# Reading the interface of a minibinder and a chalcone isomerase-like protein

Our starting design is a 67-residue minibinder, an N-terminal loop followed by two helices, modelled against a chalcone isomerase-like protein from Aquimarina.

Target sequence: MKKLSLLFILLAIVGTTQAQVQVGDATLPSTVTFSGEDLTINGAGMREKFFFDIYAGGLYLKKKSTSASSIAAADETMAIKLHILSGMMSRSKMESALRDGFKKSTKGNTASLDKRINTFVGFIKDEIEEGQIYDIVYEKGKGSVIYKDGVEKGYVEGLDFKKALFNIWIGNNPADKGLKNEMLGAF

Starting binder sequence: GNPYGPDDDDNELPAAIEFARGAMALIARTERQLRRDPGSRRLQRKLRKLQRKLAAALALIREMEAQ

Backbone model:
């Protein structure tokens, strides 16, 4: 068992090192394409709580950056990929987590964003299941788009909304400080 | 609070309890799936992993309650 596990890890590394990044039990691609633009993984990490893996998160950029403020402010196509690992996360808990995230990322100043926040979280209609992949993508010229397993669920316009949305993960009051640092490539 | 939201030190014990309850429900579901497919090594591994994590969470809850 241990010897087979080591061999599997070595074979996976040799066969996929240019194409994939391993985060716990999740495998994230090293590159993605949205809106005809190729993005490269900037960093990835685990959202873990009370010993349970909640999701693996990856930040994808056109060019590597460690500057959270520059990434959040940029009018440039970029993405956050969430690979769901928890079988305990419900649709309503994910919605509440996003709403709480907006409150933290804006220091409670959500008034100009409230309608768009309601629209954005309303795109999440299905129950959350382990193994699902959510891509949260700012597409230059379009807005902040949410994909579930590669299927577009909707979008919201505005760079101000994108900044608040991405700052949920990389802002000064992030959902998970360790995950932020790993997305920025600091650890 | 919502245990899946941003970290909030003020809600540690209620959040840990909610996680433990969710894990118990998921274990029960995994056990039902395994009864329908008892040879599934994936489900066997998943169940063992969930049981270990639940035990750790319950130990943490006991530590929190003792304070």
């Amino acid at each position: 068992m241990k010897k087979l596990s080591l061999l599997f890890i070595l074979l996976a590394i040799v066969g996929t090192t240019q194409a994939q990044v391993q985060v716990g039990d999740a495998t994230l691609p090293s590159t993605v394409t949205f809106s005809g633009e190729d993005l490269t993984i900037n960093g990835a990490g685990m959202r873990e709580k009370f010993f349970f893996d909640i999701y693996a998160g990856g930040l994808y950029l056109k060019k590597k950056s460690t500057s959270a403020s520059s990434i959040a402010a940029a009018d440039e196509t970029m993405a956050i990929k969430l690979h769901i690992l928890s079988g305990m996360m419900s649709r309503s808990k994910m919605e509440s987590a996003l709403r709480d995230g907006f409150k933290k990322s804006t220091k409670g100043n959500t008034a100009s964003l409230d309608k768009r926040i309601n629209t954005f979280v309303g795109f999440i209609k299905d129950e959350i299941e382990e193994g699902q992949i959510y891509d949260i993508v700012y597409e230059k010229g379009k807005g902040s788009v949410i994909y579930k397993d590669g299927v577009e669920k909707g979008y919201v316009e505005g760079l101000d909304f994108k900044k608040a949305l991405f700052n949920i993960w990389i802002g000064n009051n992030p959902a998970d400080k360790g995950l932020k640092n790993e997305m920025l490539g600091a650890f | 609070g919502n245990p899946y939201g941003p970290d909030d030190d003020d809600n540690e014990l209620p959040a840990a309890i909610e996680f433990a309850r969710g894990a118990m429900a998921l274990i029960a579901r995994t056990e039902r799936q395994l009864r329908r497919d008892p040879g599934s090594r994936r489900l066997q591994r998943k169940l063992r992993k969930l049981q270990r994590k639940l035990a750790a969470a319950l130990a943490l809850i006991r530590e929190m309650e003792a304070q």

The helices gather around the target's F50, F51 and F52, with helix 1 also reaching target G87 and M88. Lysines on helix 2 pair with target D25, D53 and E130. In the binder's loop, Y4 nestles among target I54, M88, M89 and K93, while D7 meets the positive charges of target R47 and K49.

All structures and outcomes here are a model's predictions, plausible but untested by experiment. Each mutant is made from, and compared with, the best design so far, called the current lead.

## K53S

Binder K53, on helix 2, lies against target F52 and forms a salt bridge with target D53. What happens when it becomes a small serine?

Result: The mutation is predicted to be beneficial, and this mutant becomes the current lead. Serine hydrogen-bonds to the backbone of target F51 and touches both F51 and F52, while binder K49 takes over the bridge to target D53. A short polar side chain probably fits better here, and the charge pairing survives.

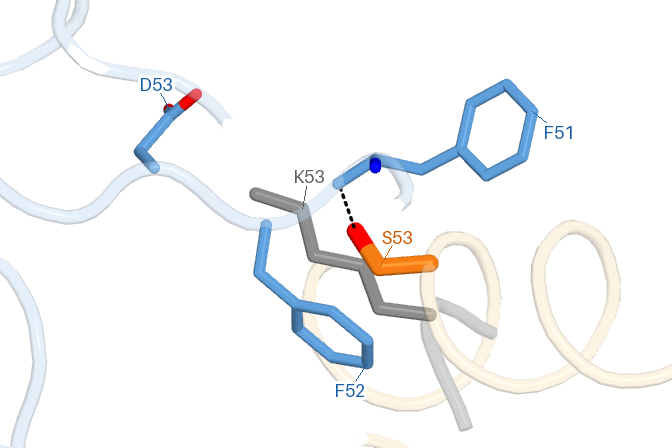
K53S beside target F51, F52 and D53, with the old side chain gray, the new one orange and target residues blue. Each close-up shows one of several predicted models, with close polar atoms joined by dashes; the discussion ignores those that don't recur across predictions.

## N11L

N11, in the binder's loop, makes no lasting contact with the target. How does leucine fare in its place?

Result: The mutant underperforms badly in silico, and its position on the target becomes uncertain. The contacts do not explain this, though asparagine may help shape the loop.

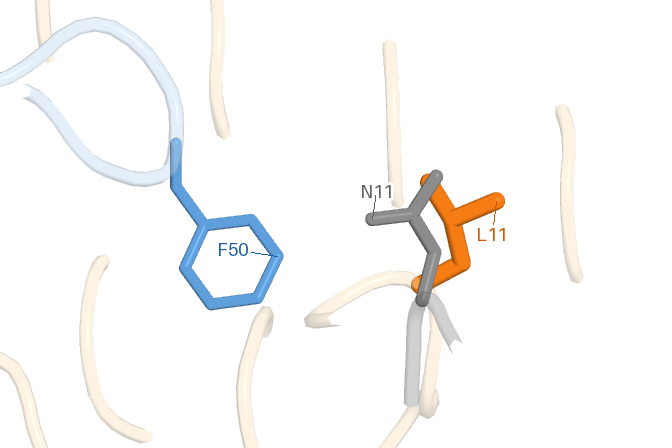
N11L, overlaid on the current lead's pose, near target F50.

## R41K

Binder R41, on helix 2, has no regular partner on the target. Does exchanging it for lysine matter?

Result: The exchange is predicted to be neutral and is not kept. Lysine preserves the charge and likewise leaves the target alone.

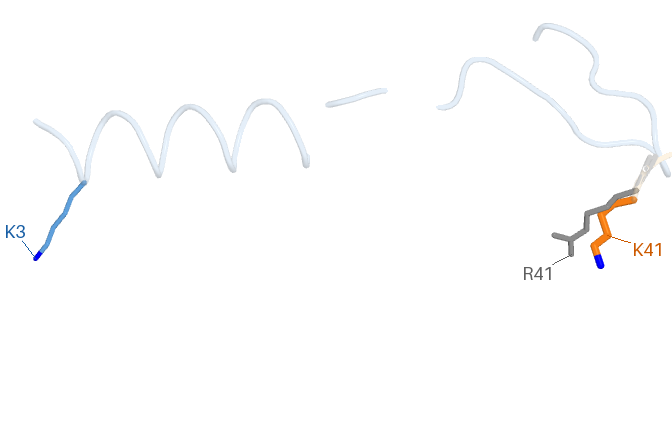
R41K with target K3.

## F19K

Binder F19 reaches from helix 1 to target K49, F50, F52 and I54. What does a lysine do here?

Result: F19K is predicted to destabilize the complex severely. No reliable binding arrangement emerges, probably because a charge replaces an aromatic ring in largely nonpolar surroundings.

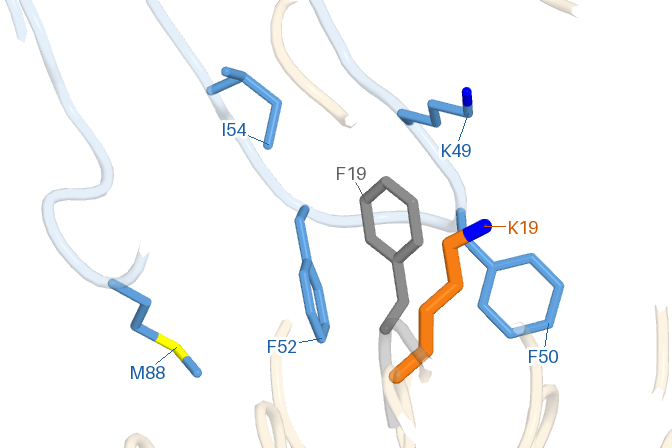
F19K among target K49, F50, F52, I54 and M88.

## F19D

The neighbours of binder F19 include the positive target K49 as well as hydrophobic residues. What if the ring becomes a negative aspartate?

Result: This too is predicted to be strongly deleterious, leaving the binder without a dependable placement. With both charges faring poorly, the site appears to need hydrophobic bulk.

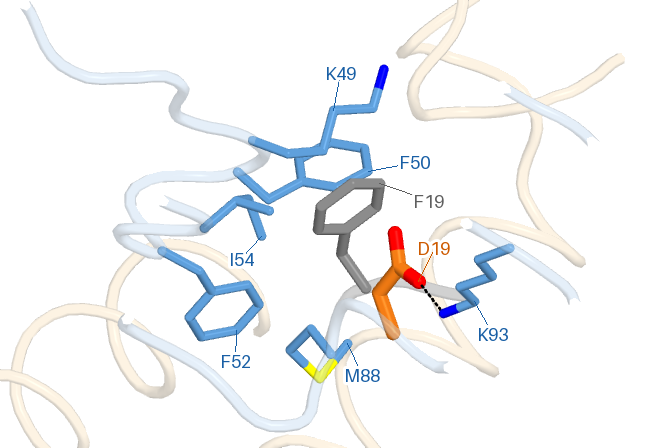
F19D among target K49, F50, F52, I54, M88 and K93.

## L60A

Binder L60, late in helix 2, rests against target F51. What follows from trimming it to alanine?

Result: The mutant underperforms the current lead in silico. Alanine only grazes target F51, and binder S53 also loses its packing against that residue. Leucine's reach seems to help keep the ring covered.

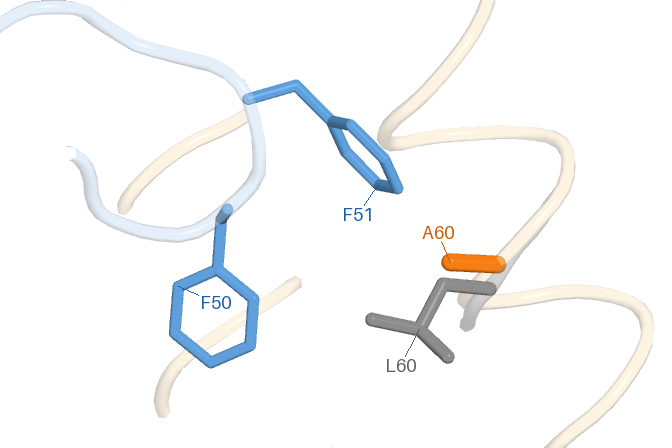
L60A beside target F50 and F51.

## D8Y

D8, in the binder's loop, just brushes target K104. How does the design respond to tyrosine?

Result: The predicted effect is neutral, so the current lead stands. Tyrosine finds no lasting partner and the binder shifts, loosening its N-terminal contacts with target R47 and K93 while bringing binder A57 against target F52. These changes may offset each other.

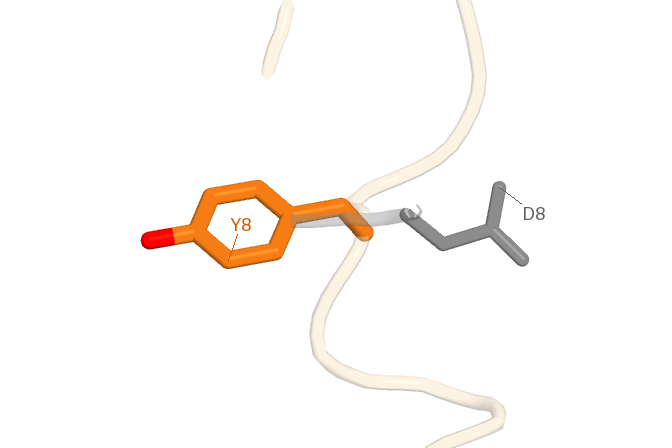
D8Y, with the previous binder overlaid on the new pose and no target residue close enough to show.

## L26Q

Binder L26, on helix 1, sits against target G87. What comes of substituting glutamine, similar in size but polar?

Result: A large destabilization of the complex is predicted, and the binder can no longer be placed with confidence. Glycine leaves the target backbone open to close packing, which leucine probably supplies better than an amide that needs hydrogen-bond partners.

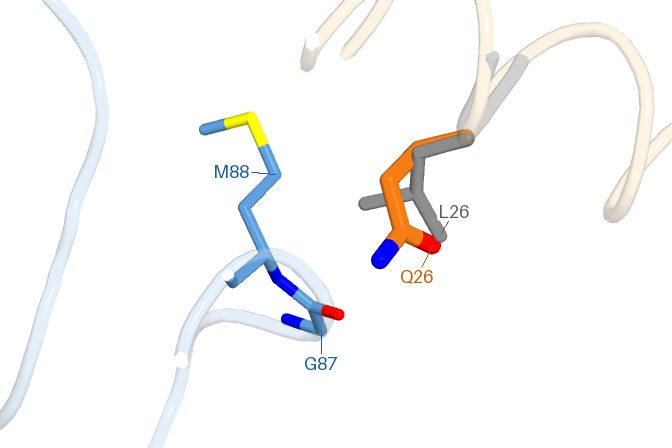
L26Q, overlaid on the current lead's pose, beside target G87 and M88.

## E12L

E12, in the binder's loop, makes only glancing contact with target F50. How does a hydrophobic leucine compare?

Result: It is predicted to be deleterious. Leucine does not engage the target, and the helices' contacts rearrange: binder S53 and A57 gain contact with target F50, while binder A15 loses it and binder A23 loses target F52. The cost may therefore be indirect.

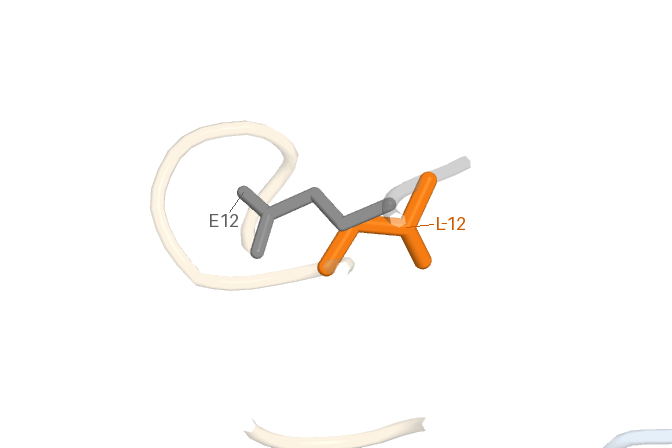
E12L, with no target residue near enough to draw.

## R41D

Binder R41 has no persistent target contact. What if aspartate reverses its charge?

Result: The reversal is predicted to be neutral, and arginine stays. Aspartate also goes unpartnered, suggesting that charge here matters little to the interface.

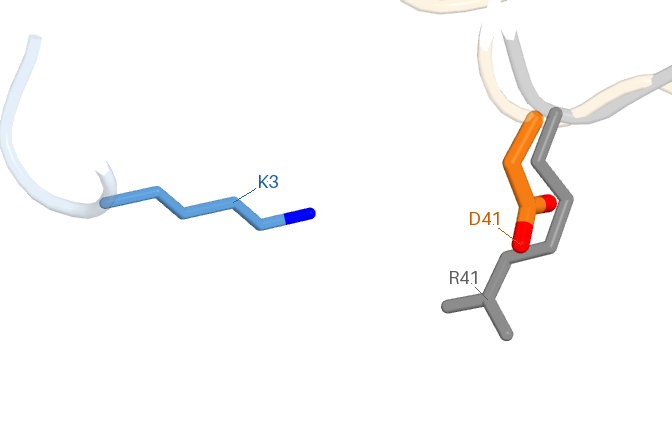
R41D with target K3.

## D7W

In the loop, binder D7 forms salt bridges with target R47 and K49, and its backbone hydrogen-bonds to target K104 and A175. It also lies near the like charge of target D176. What does tryptophan do to this balance?

Result: D7W is predicted to destabilize the complex. The binder shifts, and the old interactions give way to a hydrogen bond from the tryptophan's backbone to target K49. The salt bridges were probably worth more than any relief from repulsion.

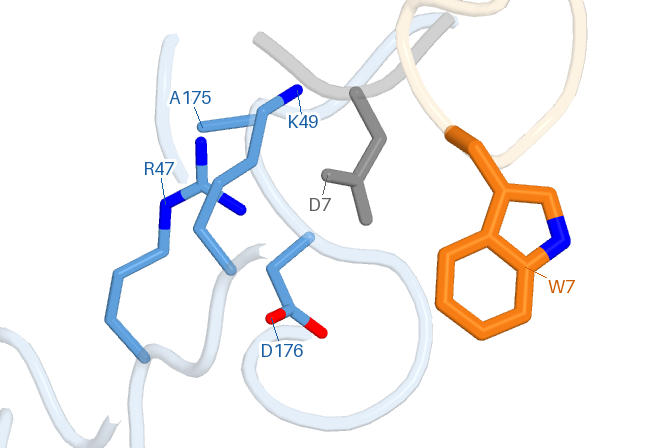
D7W with target R47, K49, A175 and D176.

## K49R

The binder's own K49, on helix 2, bridges to target D25 and D53. Does it matter whether lysine or arginine carries the charge?

Result: Arginine underperforms in silico. It keeps target D25 but trades D53 for E130. Lysine's geometry may better suit the bridge to target D53.

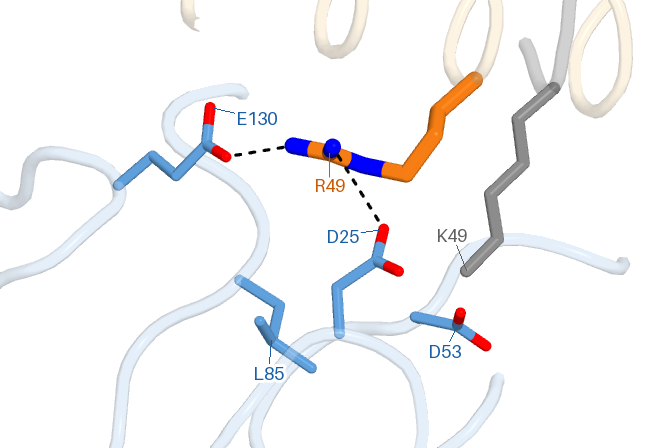
Binder K49R with target D25, D53, L85 and E130.

## R45E

Binder R45, on helix 2, makes no sustained contact with the target. What is the effect of a glutamate here?

Result: The mutant is level with the current lead in silico and is not adopted. Glutamate stays clear of the target too, and the accompanying changes at the binder's N-terminus appear to count for little.

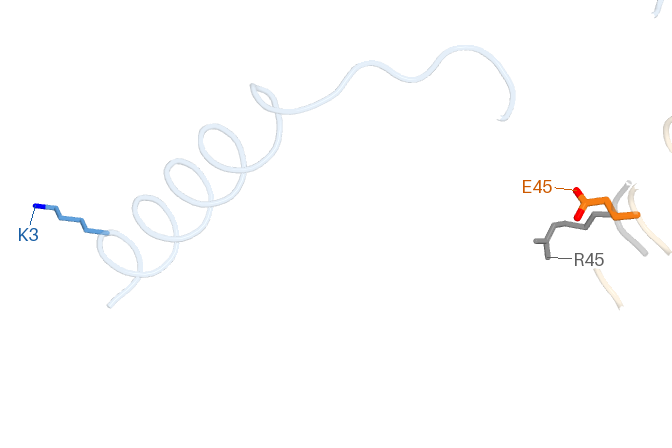
R45E with target K3.

## L54F

Binder L54, on helix 2, only skims target F52. What changes with a larger, aromatic phenylalanine?

Result: The prediction is neutral, and leucine is retained. The new ring makes equally slight contact, so this position probably lies at the interface's edge. Some loop contacts drop out, including the backbone bond between binder D7 and target A175, without evident cost.

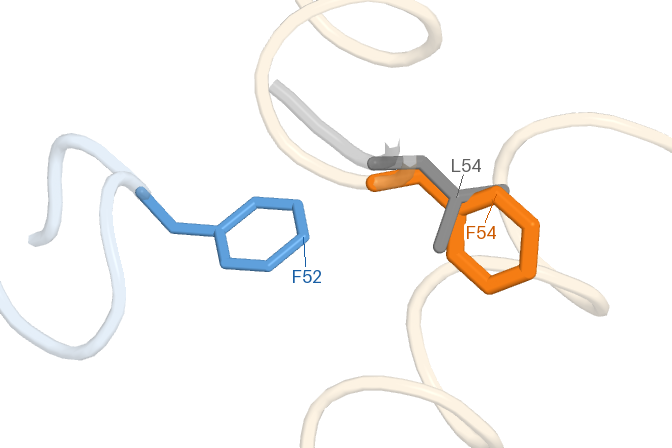
L54F beside target F52.

## S53A

Binder S53 touches target F51 and F52 and hydrogen-bonds to the F51 backbone. What happens when alanine removes its hydroxyl?

Result: Removal is predicted to be deleterious. Alanine still meets target F52 but loses both the hydrogen bond and the packing with F51. Although contacts elsewhere also change, serine's advantage over both lysine and alanine suggests that this site wants a small side chain that can hydrogen-bond.

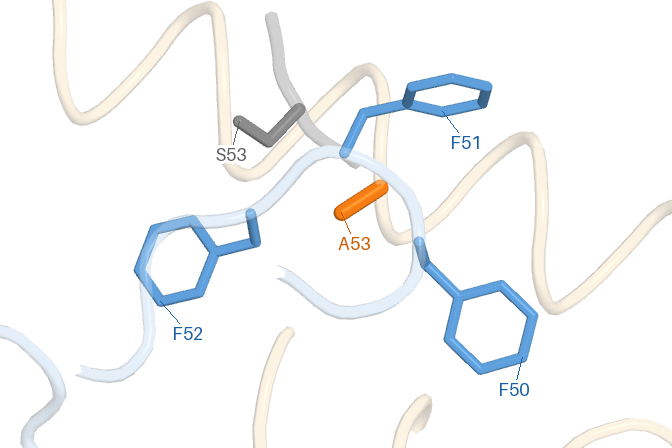
S53A beside target F50, F51 and F52.

## A57L

Binder A57, on helix 2, is in faint contact with target F50, F51 and F52. How does the bulkier leucine fare?

Result: The mutant outperforms the current lead by a wide margin in silico and replaces it, carrying K53S/A57L forward. Leucine presses against target F50 and F52, probably filling hydrophobic space that alanine left open.

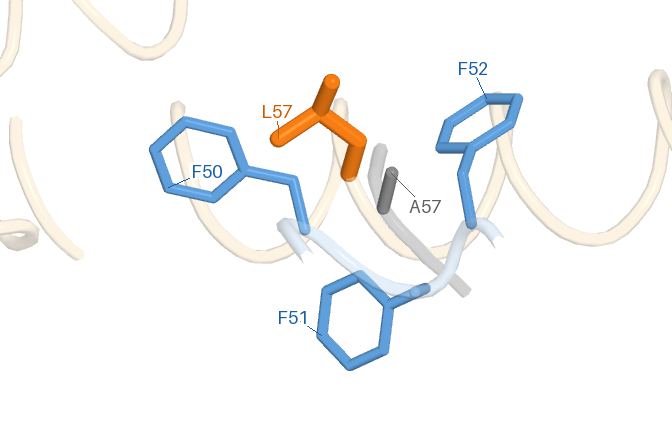
A57L beside target F50, F51 and F52.

## A56K

Next door on helix 2, binder A56 lies against target F51. What does a long, charged lysine do there?

Result: A56K is predicted to be neutral and is not carried forward. Lysine maintains the contact, perhaps using its hydrocarbon stem while the charged tip stays in water.

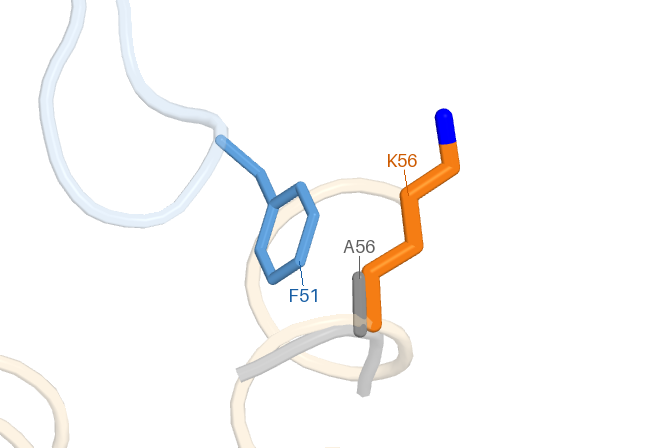
A56K beside target F51.

## Y4F

Y4, in the binder's loop, is surrounded by target I54, M88, M89 and K93. It hydrogen-bonds to target S86 and to the backbone of M88 and M89. What follows when phenylalanine takes away its hydroxyl?

Result: The change is predicted to be neutral, so tyrosine remains. The ring settles differently, among target Y55, I84, M89, M94 and A97. Binder P3 now meets target I54 and M89, and binder D8 pairs with target K104. These new contacts may compensate for the lost hydrogen bonds.

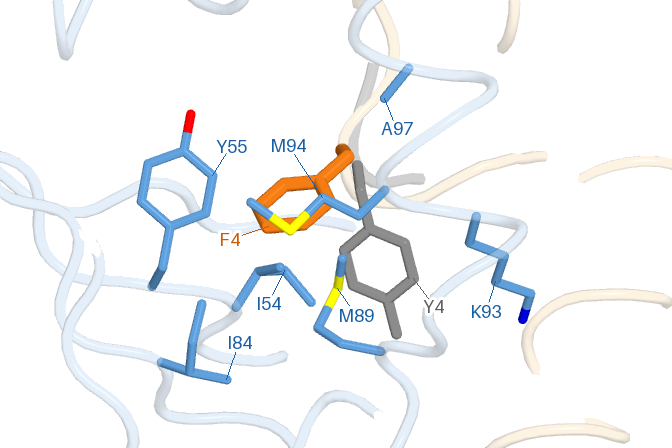
Y4F among target I54, Y55, I84, M89, K93, M94 and A97.

## The final design: K53S/A57L

The best design overall is K53S/A57L, which far outperforms the starting design in silico and has a confidently predicted interface.

Final binder sequence: GNPYGPDDDDNELPAAIEFARGAMALIARTERQLRRDPGSRRLQRKLRKLQRSLAALLALIREMEAQ

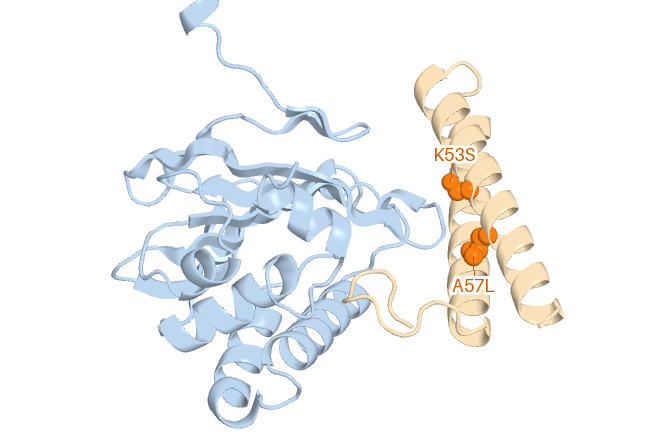
The final complex, with the target pale blue, the binder pale orange and the K53S/A57L side chains as orange spheres.

## What does this target want from a binder?

The predictions favor close hydrophobic cover for target F50, F51 and F52, supplied by phenylalanine at binder position 19 and leucines at 57 and 60. They also favor leucine at binder position 26, against target G87 and M88. Placement matters: extra bulk is predicted to help greatly at 57 but makes no clear difference at 54 or 56.

Around this patch, they favor specific polar partners: serine at binder position 53 for the backbone of target F51, lysine at binder position 49 for target D25 and D53, and aspartate at binder position 7 for target R47 and K49. Binder position 4 accepts either tyrosine or phenylalanine, and positions 8, 41 and 45 tolerate the mutations tried.

On the binder, the predictions argue against charge at 19, a polar replacement at 26, trimming 53 or 60 to alanine, tryptophan at 7 and arginine at 49. They also disfavor leucine at loop positions 11 and 12, so a residue with little target contact is not necessarily free to change.